Editing a minibinder against the bacterial HoxW protein

HoxW target sequence: MNLGDFDDDSCLIYGIGNVGRQDDGLGWAFVDWLEAQGRCPSAQLQRSYQLLIEDADLISTKRRVLFVDATKDESVTSFELRRPAPRMDFTFTSHAISVPAIMATCEQCFGCLPEVYVLAIRGFEFGLAMGLTRAAQRNLDIVTACLSSPGPVGNATTATTGGTRPHRTAAVSSDSHR

Starting binder sequence: MTKEEKKRRLKERKKYHKEKLELVKKLLKKLSESIGLSKEVIEEVIEEQDKLLDEEMDFFDALIDKEFANQ

Predicted complex (target, then binder):
């Protein structure tokens, strides 16, 4: 998979996170990079603090969706790219809705489902401050370089150990918002 | 920020929130028709989504206020 796969007016690239919490701004930073570099000019770009159930309506209009957020998962070296499956989960009644739950809602409500990818970029510090750490910026540079290269779809060059751990969603929250 | 600008932003926020909550209700109705949800679950989801919408709007308002405070 590379960025060219998303350069179409039926594609959505959706950065998620809290830019006021250091590396939790990685998803927005990826979208900012796309805009600054003129990458994927045909794609719809979206930014949000967290996912909401109405995002199921938004994605129902798309063929392909890339969600981008930060992960604290230490088993992720620089980034992880994954294709989640829909899974209805009622825990969103107390927390932000997950990508799998958005997908399940989309499928149930509209009878369709786009191709969904989640790009989780490894972050390190999540305190109340603007700006990425140097380590997180380096990971952003790694992922942008990797996704800009021509290459086989589905062959990510970074190690992923997320097989035993779920992909991180935009619902990585601080308890201070509850 | 001027008092007129703050009043305008409040009106726009109320409109946005109302529109989003109506979409949430529409989606929950469709979901309930598909998988069967109790009235209690539906009400709980609406209440939580209403809260999350307020949190999102508070977040964006804080970003805007920070930018104006730098003027």
């Amino acid at each position: 998979m590379n960025l060219g796969d998303f350069d179409d007016d039926s594609c959505l690239i959706y950065g998620i996170g809290n830019v006021g919490r250091q590396d939790d701004g990685l998803g927005w930073a990826f979208v900012d990079w796309l805009e600054a570099q003129g990458r994927c000019p045909s794609a719809q770009l979206q930014r949000s603090y967290q996912l909401l159930i109405e995002d199921a309506d938004l994605i129902s209009t798309k063929r392909r969706v890339l969600f981008v957020d930060a992960t604290k998962d230490e088993s992720v070296t620089s980034f992880e790219l994954r294709r989640p499956a829909p899974r209805m989960d009622f825990t969103f009644t107390s927390h932000a809705i997950s990508v799998p739950a958005i997908m399940a809602t989309c499928e149930q409500c509209f009878g369709c489902l786009p191709e969904v990818y989640v790009l989780a970029i490894r972050g390190f510090e999540f305190g109340l401050a603007m700006g990425l750490t140097r380590a997180a910026q380096r990971n952003l540079d790694i992922v942008t370089a990797c996704l800009s290269s021509p290459g086989p779809v589905g062959n990510a060059t970074t190690a992923t150990t997320g097989g035993t751990r779920p992909h991180r969603t935009a619902a990585v929250s601080s308890d201070s918002h509850r | 920020m001027t008092k007129e600008e703050k009043k305008r932003r409040l009106k726009e926020r109320k409109k946005y929130h109302k529109e989003k909550l109506e979409l949430v209700k529409k989606l929950l109705k469709k979901l309930s028709e598909s998988i069967g949800l109790s009235k209690e679950v539906i009400e709980e989801v609406i209440e939580e989504q209403d809260k999350l919408l307020d949190e999102e709007m508070d977040f964006f308002d804080a970003l805007i206020d920070k930018e104006f405070a730098n003027q």

All structures and changes in binding described here are computed predictions, unconfirmed by measurement.

Candidate 1. Problem: With the starting design as the reference, what does Phe59Tyr do in the binder's second helix? Solution: Predicted binding is essentially unchanged, so the edit is not kept. Phenylalanine lies against target Asn18, Trp28 and Tyr49. Tyrosine gives up Trp28 but forms a hydrogen bond to the backbone of target Val19, possibly an even trade.

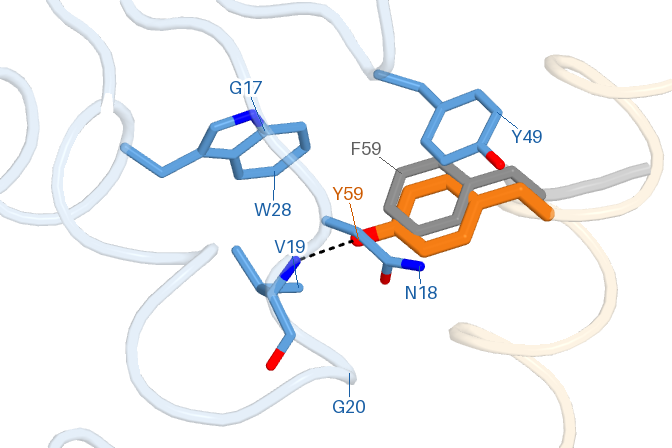
Phe59Tyr near target Asn18, Val19, Trp28 and Tyr49, with the old side chain gray, the new one orange and target residues blue. Each close-up shows one of several predicted models, with close polar atoms joined by dashes; the description keeps to bonds found in a majority of the models.

Candidate 2. Problem: How does the binder fare with Ser34Leu in its first helix, together with Phe59Glu? Solution: The pair gives a predicted loss and is dropped. Leucine cannot make serine's side-chain hydrogen bond to target Gln108, and glutamate replaces a ring that touches target Trp28 and Tyr49. The candidate cannot be placed reliably on HoxW, and either edit could be responsible.

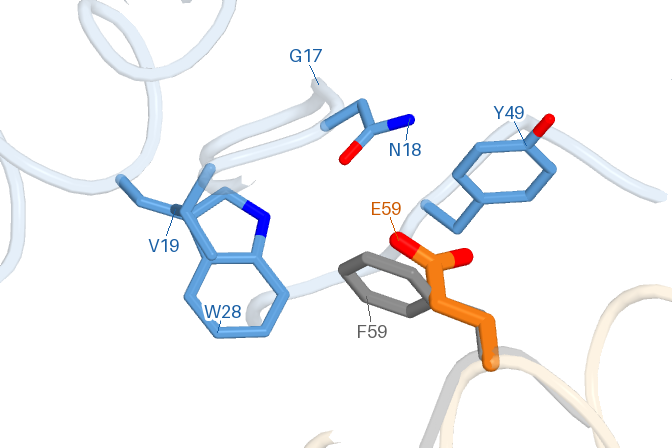
Phe59Glu laid onto the earlier design's pose, near target Asn18, Trp28 and Tyr49.

Candidate 3. Problem: What follows when Glu44Arg and Glu48Phe replace two acidic residues in the binder's second helix? Solution: The modelled interaction stays about as strong, and the reference stands. Phe48 keeps glutamate's contacts with target Thr93 and Ser94 and adds His95. Arg44 only grazes target Thr93, which Glu44 rests against, so the effects may offset each other.

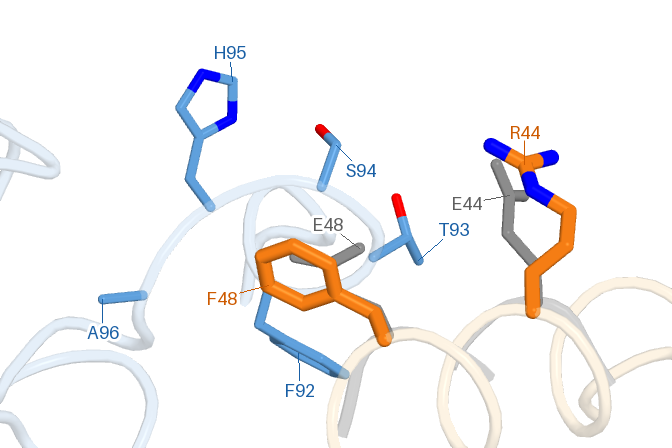
Glu48Phe and Glu44Arg beside target Thr93, Ser94 and His95.

Candidate 4. Problem: Does the larger ring of Phe60Trp, in the binder's second helix, make a difference? Solution: There is no clear predicted gain or loss, and the edit is set aside. Both rings sit against target Trp28, and the extra aromatic surface finds no new partner.

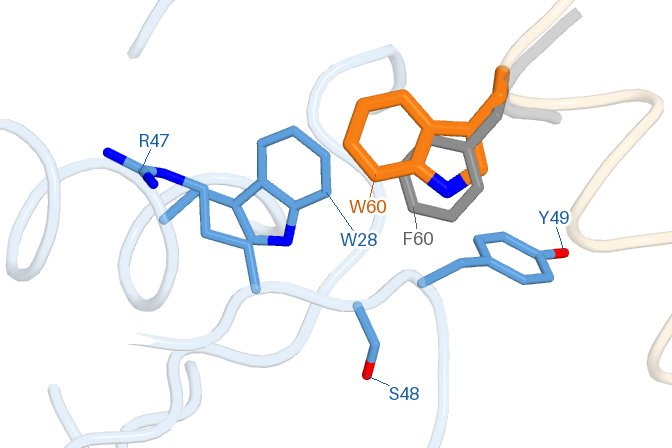
Phe60Trp with target Trp28, Arg47, Ser48 and Tyr49.

Candidate 5. Problem: What happens with Leu27Tyr and Gln49Ala, one in each binder helix? Solution: Together they are predicted to destabilize the complex, and neither is kept. Leu27 nestles among target Glu54, Asp57, Cys109 and Phe110, where tyrosine may be too bulky. Alanine cannot reproduce glutamine's hydrogen bond to the backbone of target Ile53. Without a dependable model of this complex, both explanations remain tentative.

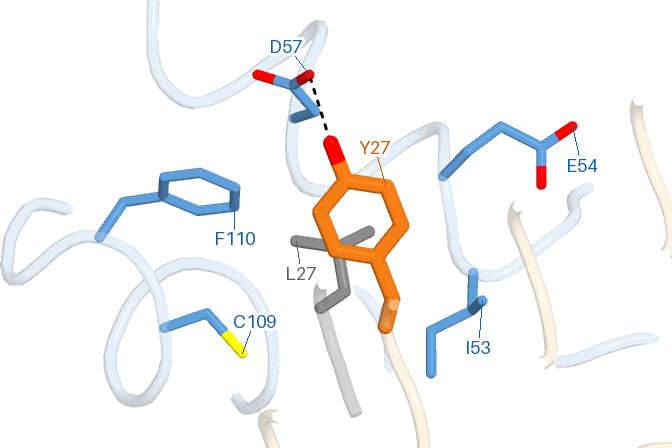
Leu27Tyr among target Glu54, Asp57, Cys109 and Phe110.

Candidate 6. Problem: How does Phe59Val combine with Phe60Trp? Solution: Predicted binding is reduced, so the reference stays. The binder's new placement is uncertain. Since Phe60Trp alone changes little, suspicion falls on valine or on the combination. Valine suits helices poorly and may not reach target Asn18, Trp28 and Tyr49 as phenylalanine does.

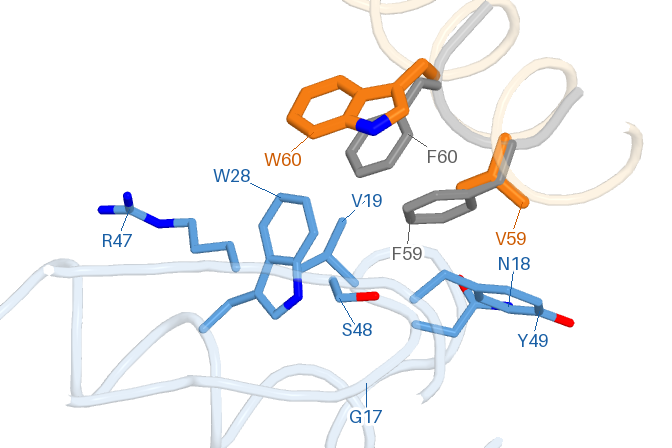
Phe59Val and Phe60Trp laid onto the earlier design's pose, near target Asn18, Trp28 and Tyr49.

Candidate 7. Problem: What if Phe60Ile replaces the binder's ring with a branched aliphatic group? Solution: Predicted binding remains about level, and the edit is not adopted. Isoleucine loses the contact with target Trp28 and finds no lasting substitute, suggesting that this ring contributes little in the starting design.

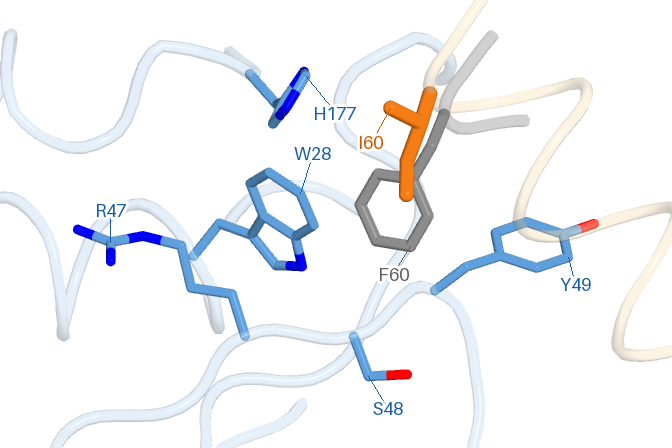
Phe60Ile with target Trp28, Tyr49 and His177.

Candidate 8. Problem: What comes of changing the binder's charges through Lys30Glu and Phe59Lys? Solution: The modelled interaction gets weaker, and the pair is discarded. Lys30, in the first helix, donates a hydrogen bond to the backbone of target Cys109, which glutamate's carboxylate cannot do. The other edit removes the ring beside target Trp28 and Tyr49. No trustworthy arrangement emerges, and the two effects cannot be separated.

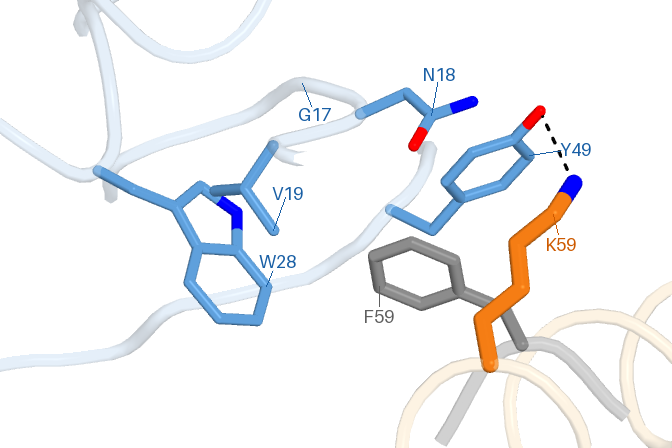
Phe59Lys near target Asn18, Trp28 and Tyr49.

Candidate 9. Problem: How does the binder respond to Lys30Tyr alone? Solution: The result is a predicted loss, so lysine stays. Its flexible chain both touches target Cys109 and bonds to that residue's backbone. A rigid ring may be unable to do the same, although tyrosine's contacts cannot be assigned with confidence.

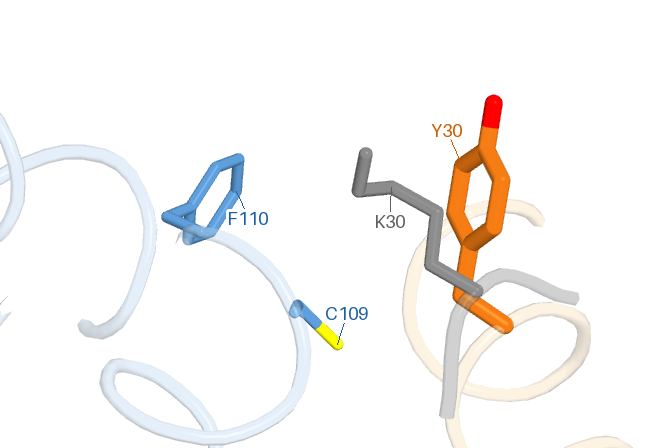
Lys30Tyr beside target Cys109 and Phe110.

Candidate 10. Problem: What is the effect of Leu37Ile, in the loop between the binder's helices, along with Glu44Pro? Solution: This combination is predicted to destabilize the complex and is not carried forward. In the reference, Leu37 meets target Phe90 and Glu44 meets target Thr93, while the candidate's contacts are unresolved. Proline lacks a backbone amide hydrogen and may disturb the second helix, but its effect is not isolated.

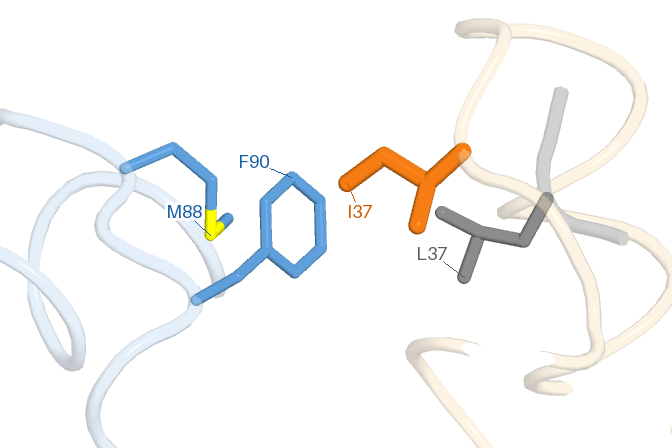
Leu37Ile laid onto the earlier design's pose, beside target Met88 and Phe90.

Candidate 11. Problem: What does the added bulk of Val24Phe do in the binder's first helix? Solution: It reduces predicted binding, and valine is retained. Valine rests on target Ile53, perhaps with too little room for a ring. Crowding is only an inference, because the edited binder has no well-defined placement.

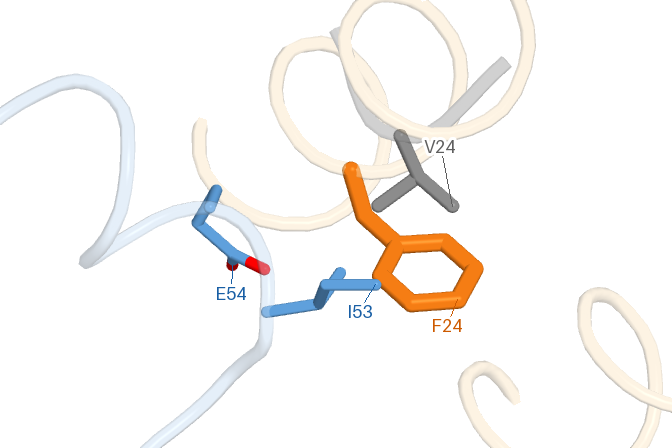
Val24Phe next to target Ile53 and Glu54.

Candidate 12. Problem: What happens when Leu31Asn puts a polar amide in the binder's first helix? Solution: There is a large predicted gain, and this candidate becomes the reference. Leucine lies against target Met88 and Gln108, whereas asparagine forms a hydrogen bond to the Gln108 backbone. The binder also shifts: its Arg13 now bonds to the backbone of target Arg47, and its His17 to target Glu54. Binder Leu23 and Leu27 leave target Glu54, and binder Val24 leaves target Ile53. The benefit plausibly comes from this repositioning as well as from the local bond.

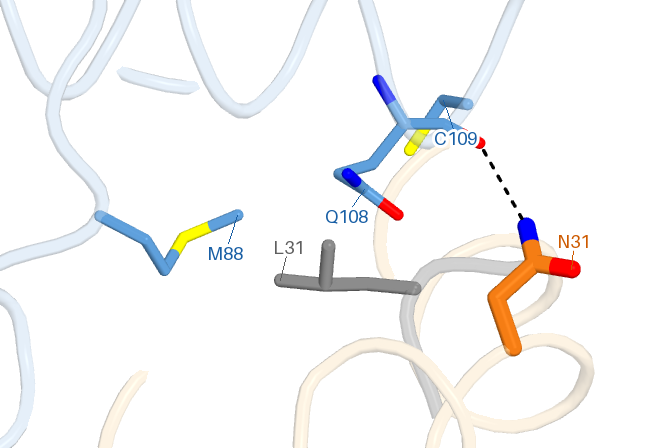
Leu31Asn with target Met88, Gln108 and Cys109.

Candidate 13. Problem: How does the charge reversal Arg13Asp, in the binder's first helix, affect the new reference? Solution: The modelled interaction weakens, so arginine stays. Aspartate makes no persistent contact with the target. It is short and cannot donate arginine's hydrogen bond to the backbone of target Arg47, which probably explains the loss.

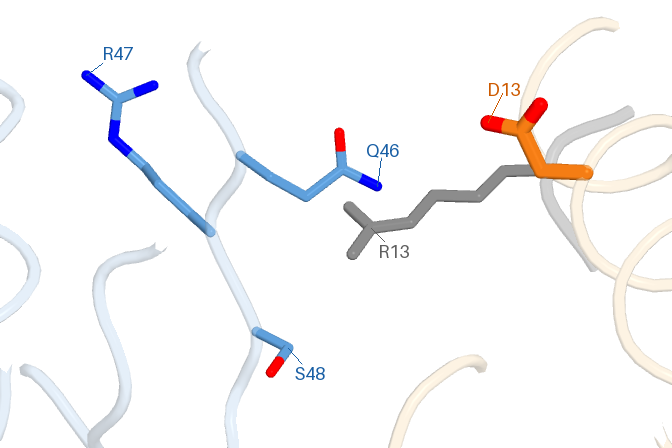
Arg13Asp near target Gln46, Arg47 and Ser48.

Candidate 14. Problem: What do Leu37Ile and Phe59Lys do together in the binder carrying Asn31? Solution: Predicted binding is improved, and both edits join the reference. The loop residue keeps target Phe90 and exchanges Thr91 for Met88, a suitably hydrophobic partner for isoleucine. Where Phe59 touches target Asn18, Val19, Trp28 and Tyr49, lysine retains only Tyr49. Elsewhere, binder Val24 regains target Ile53, binder Gln49 bonds to the Ile53 backbone, and binder Phe60 reaches target Tyr49, while the backbone of binder Leu52 loses a bond to target Gln50. Neither edit can be credited alone. Each appears earlier in a pair with a predicted loss, so the accompanying edit or the shifted binder may matter.

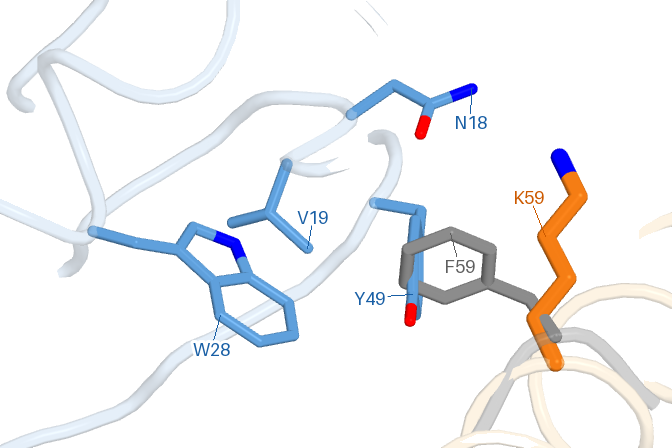
Phe59Lys with target Asn18, Val19, Trp28 and Tyr49.

Candidate 15. Problem: What results when Glu12Asn removes a charge from the binder's first helix? Solution: The predicted loss is large, and the edit is rejected. Glutamate merely brushes target His177 and asparagine has no regular partner, so local contacts do not explain the size of the effect. The binder moves, however, and its Asn31 loses the bond to target Gln108, its Leu21 leaves target Glu54, and its Leu23 leaves target Phe110. The damage may therefore be indirect.

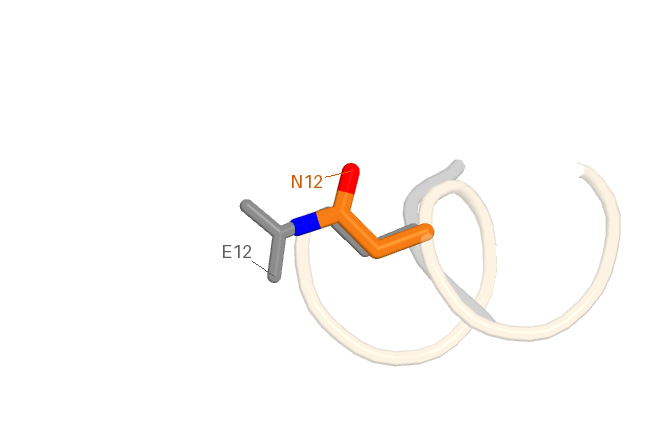
Glu12Asn with the old binder laid onto the new pose and no target residue close enough to draw.

Candidate 16. Problem: Does Met57Phe, in the binder's second helix, alter the interaction? Solution: Predicted binding is effectively unchanged, and the reference is kept. Neither side chain consistently touches HoxW, so the ring presumably has nothing to engage.

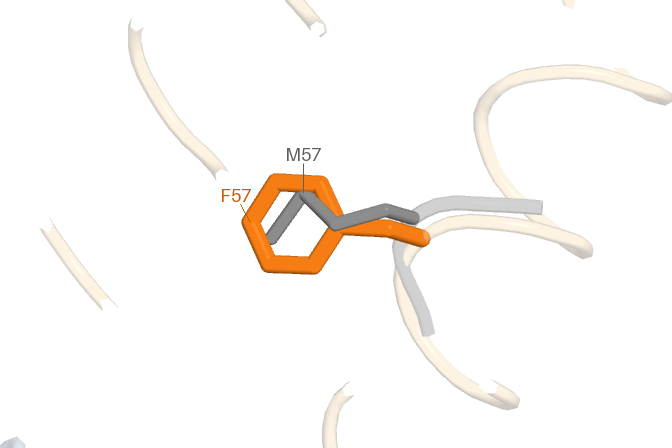
Met57Phe, with no target residue near enough to be shown.

Candidate 17. Problem: How do His17Phe and Phe60Tyr fare, one in each binder helix? Solution: The modelled interaction gets much weaker, and neither edit is adopted. Phe17 still touches target Glu54 but cannot form histidine's hydrogen bond, and binder Lys20 also loses contact with that glutamate. Tyr60 keeps target Trp28 and Tyr49, trading contact with Ser48 for a bond to the Arg47 backbone. Depriving Glu54 of a polar partner is a plausible cause, though neither edit is tested alone.

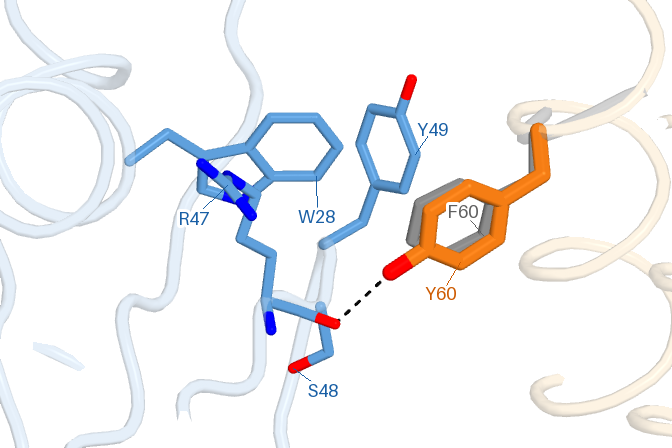
Phe60Tyr beside target Trp28, Arg47, Ser48 and Tyr49.

The best design overall is candidate 14, which carries Leu31Asn, Leu37Ile and Phe59Lys and shows a large predicted gain over the start. Its sequence is: MTKEEKKRRLKERKKYHKEKLELVKKLLKKNSESIGISKEVIEEVIEEQDKLLDEEMDKFDALIDKEFANQ

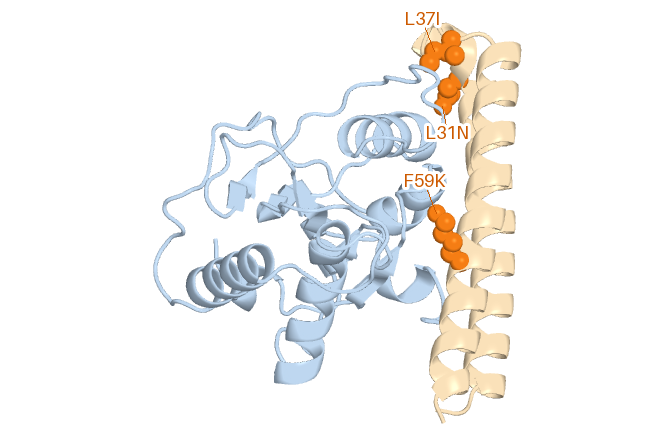
The whole final complex, with the target pale blue, the binder pale orange and side chains that differ from the start as orange spheres.

Against HoxW, the predictions favor hydrogen-bonding side chains along the binder's first helix. Asn31, bonded to the backbone of target Gln108, has the clearest support. A long donor such as Arg13 reaches target Arg47 and Ser48, and a polar His17 appears to suit target Glu54.

They also favor aliphatic side chains against the target's hydrophobic patches: a small Val24 on target Ile53, Leu27 on target Cys109 and Phe110, and Ile37 on target Met88 and Phe90. In the second helix, the best model uses binder Gln49 to bond to the backbone of target Ile53, and binder Glu56, never edited, to bond to target Ser48 and the backbones of Tyr49 and Gln50. Binder Lys59, Phe60 and Leu63 cover the patch around target Trp28 and Tyr49, and position 59 need not be aromatic there.

The predictions argue against rings at binder positions 24 and 30, aspartate at 13 and asparagine at 12, even though position 12 hardly meets the target. Less certainly, because the evidence comes from paired edits, they discourage proline within the second helix and the removal of hydrogen-bonding groups at positions 17, 34 and 49.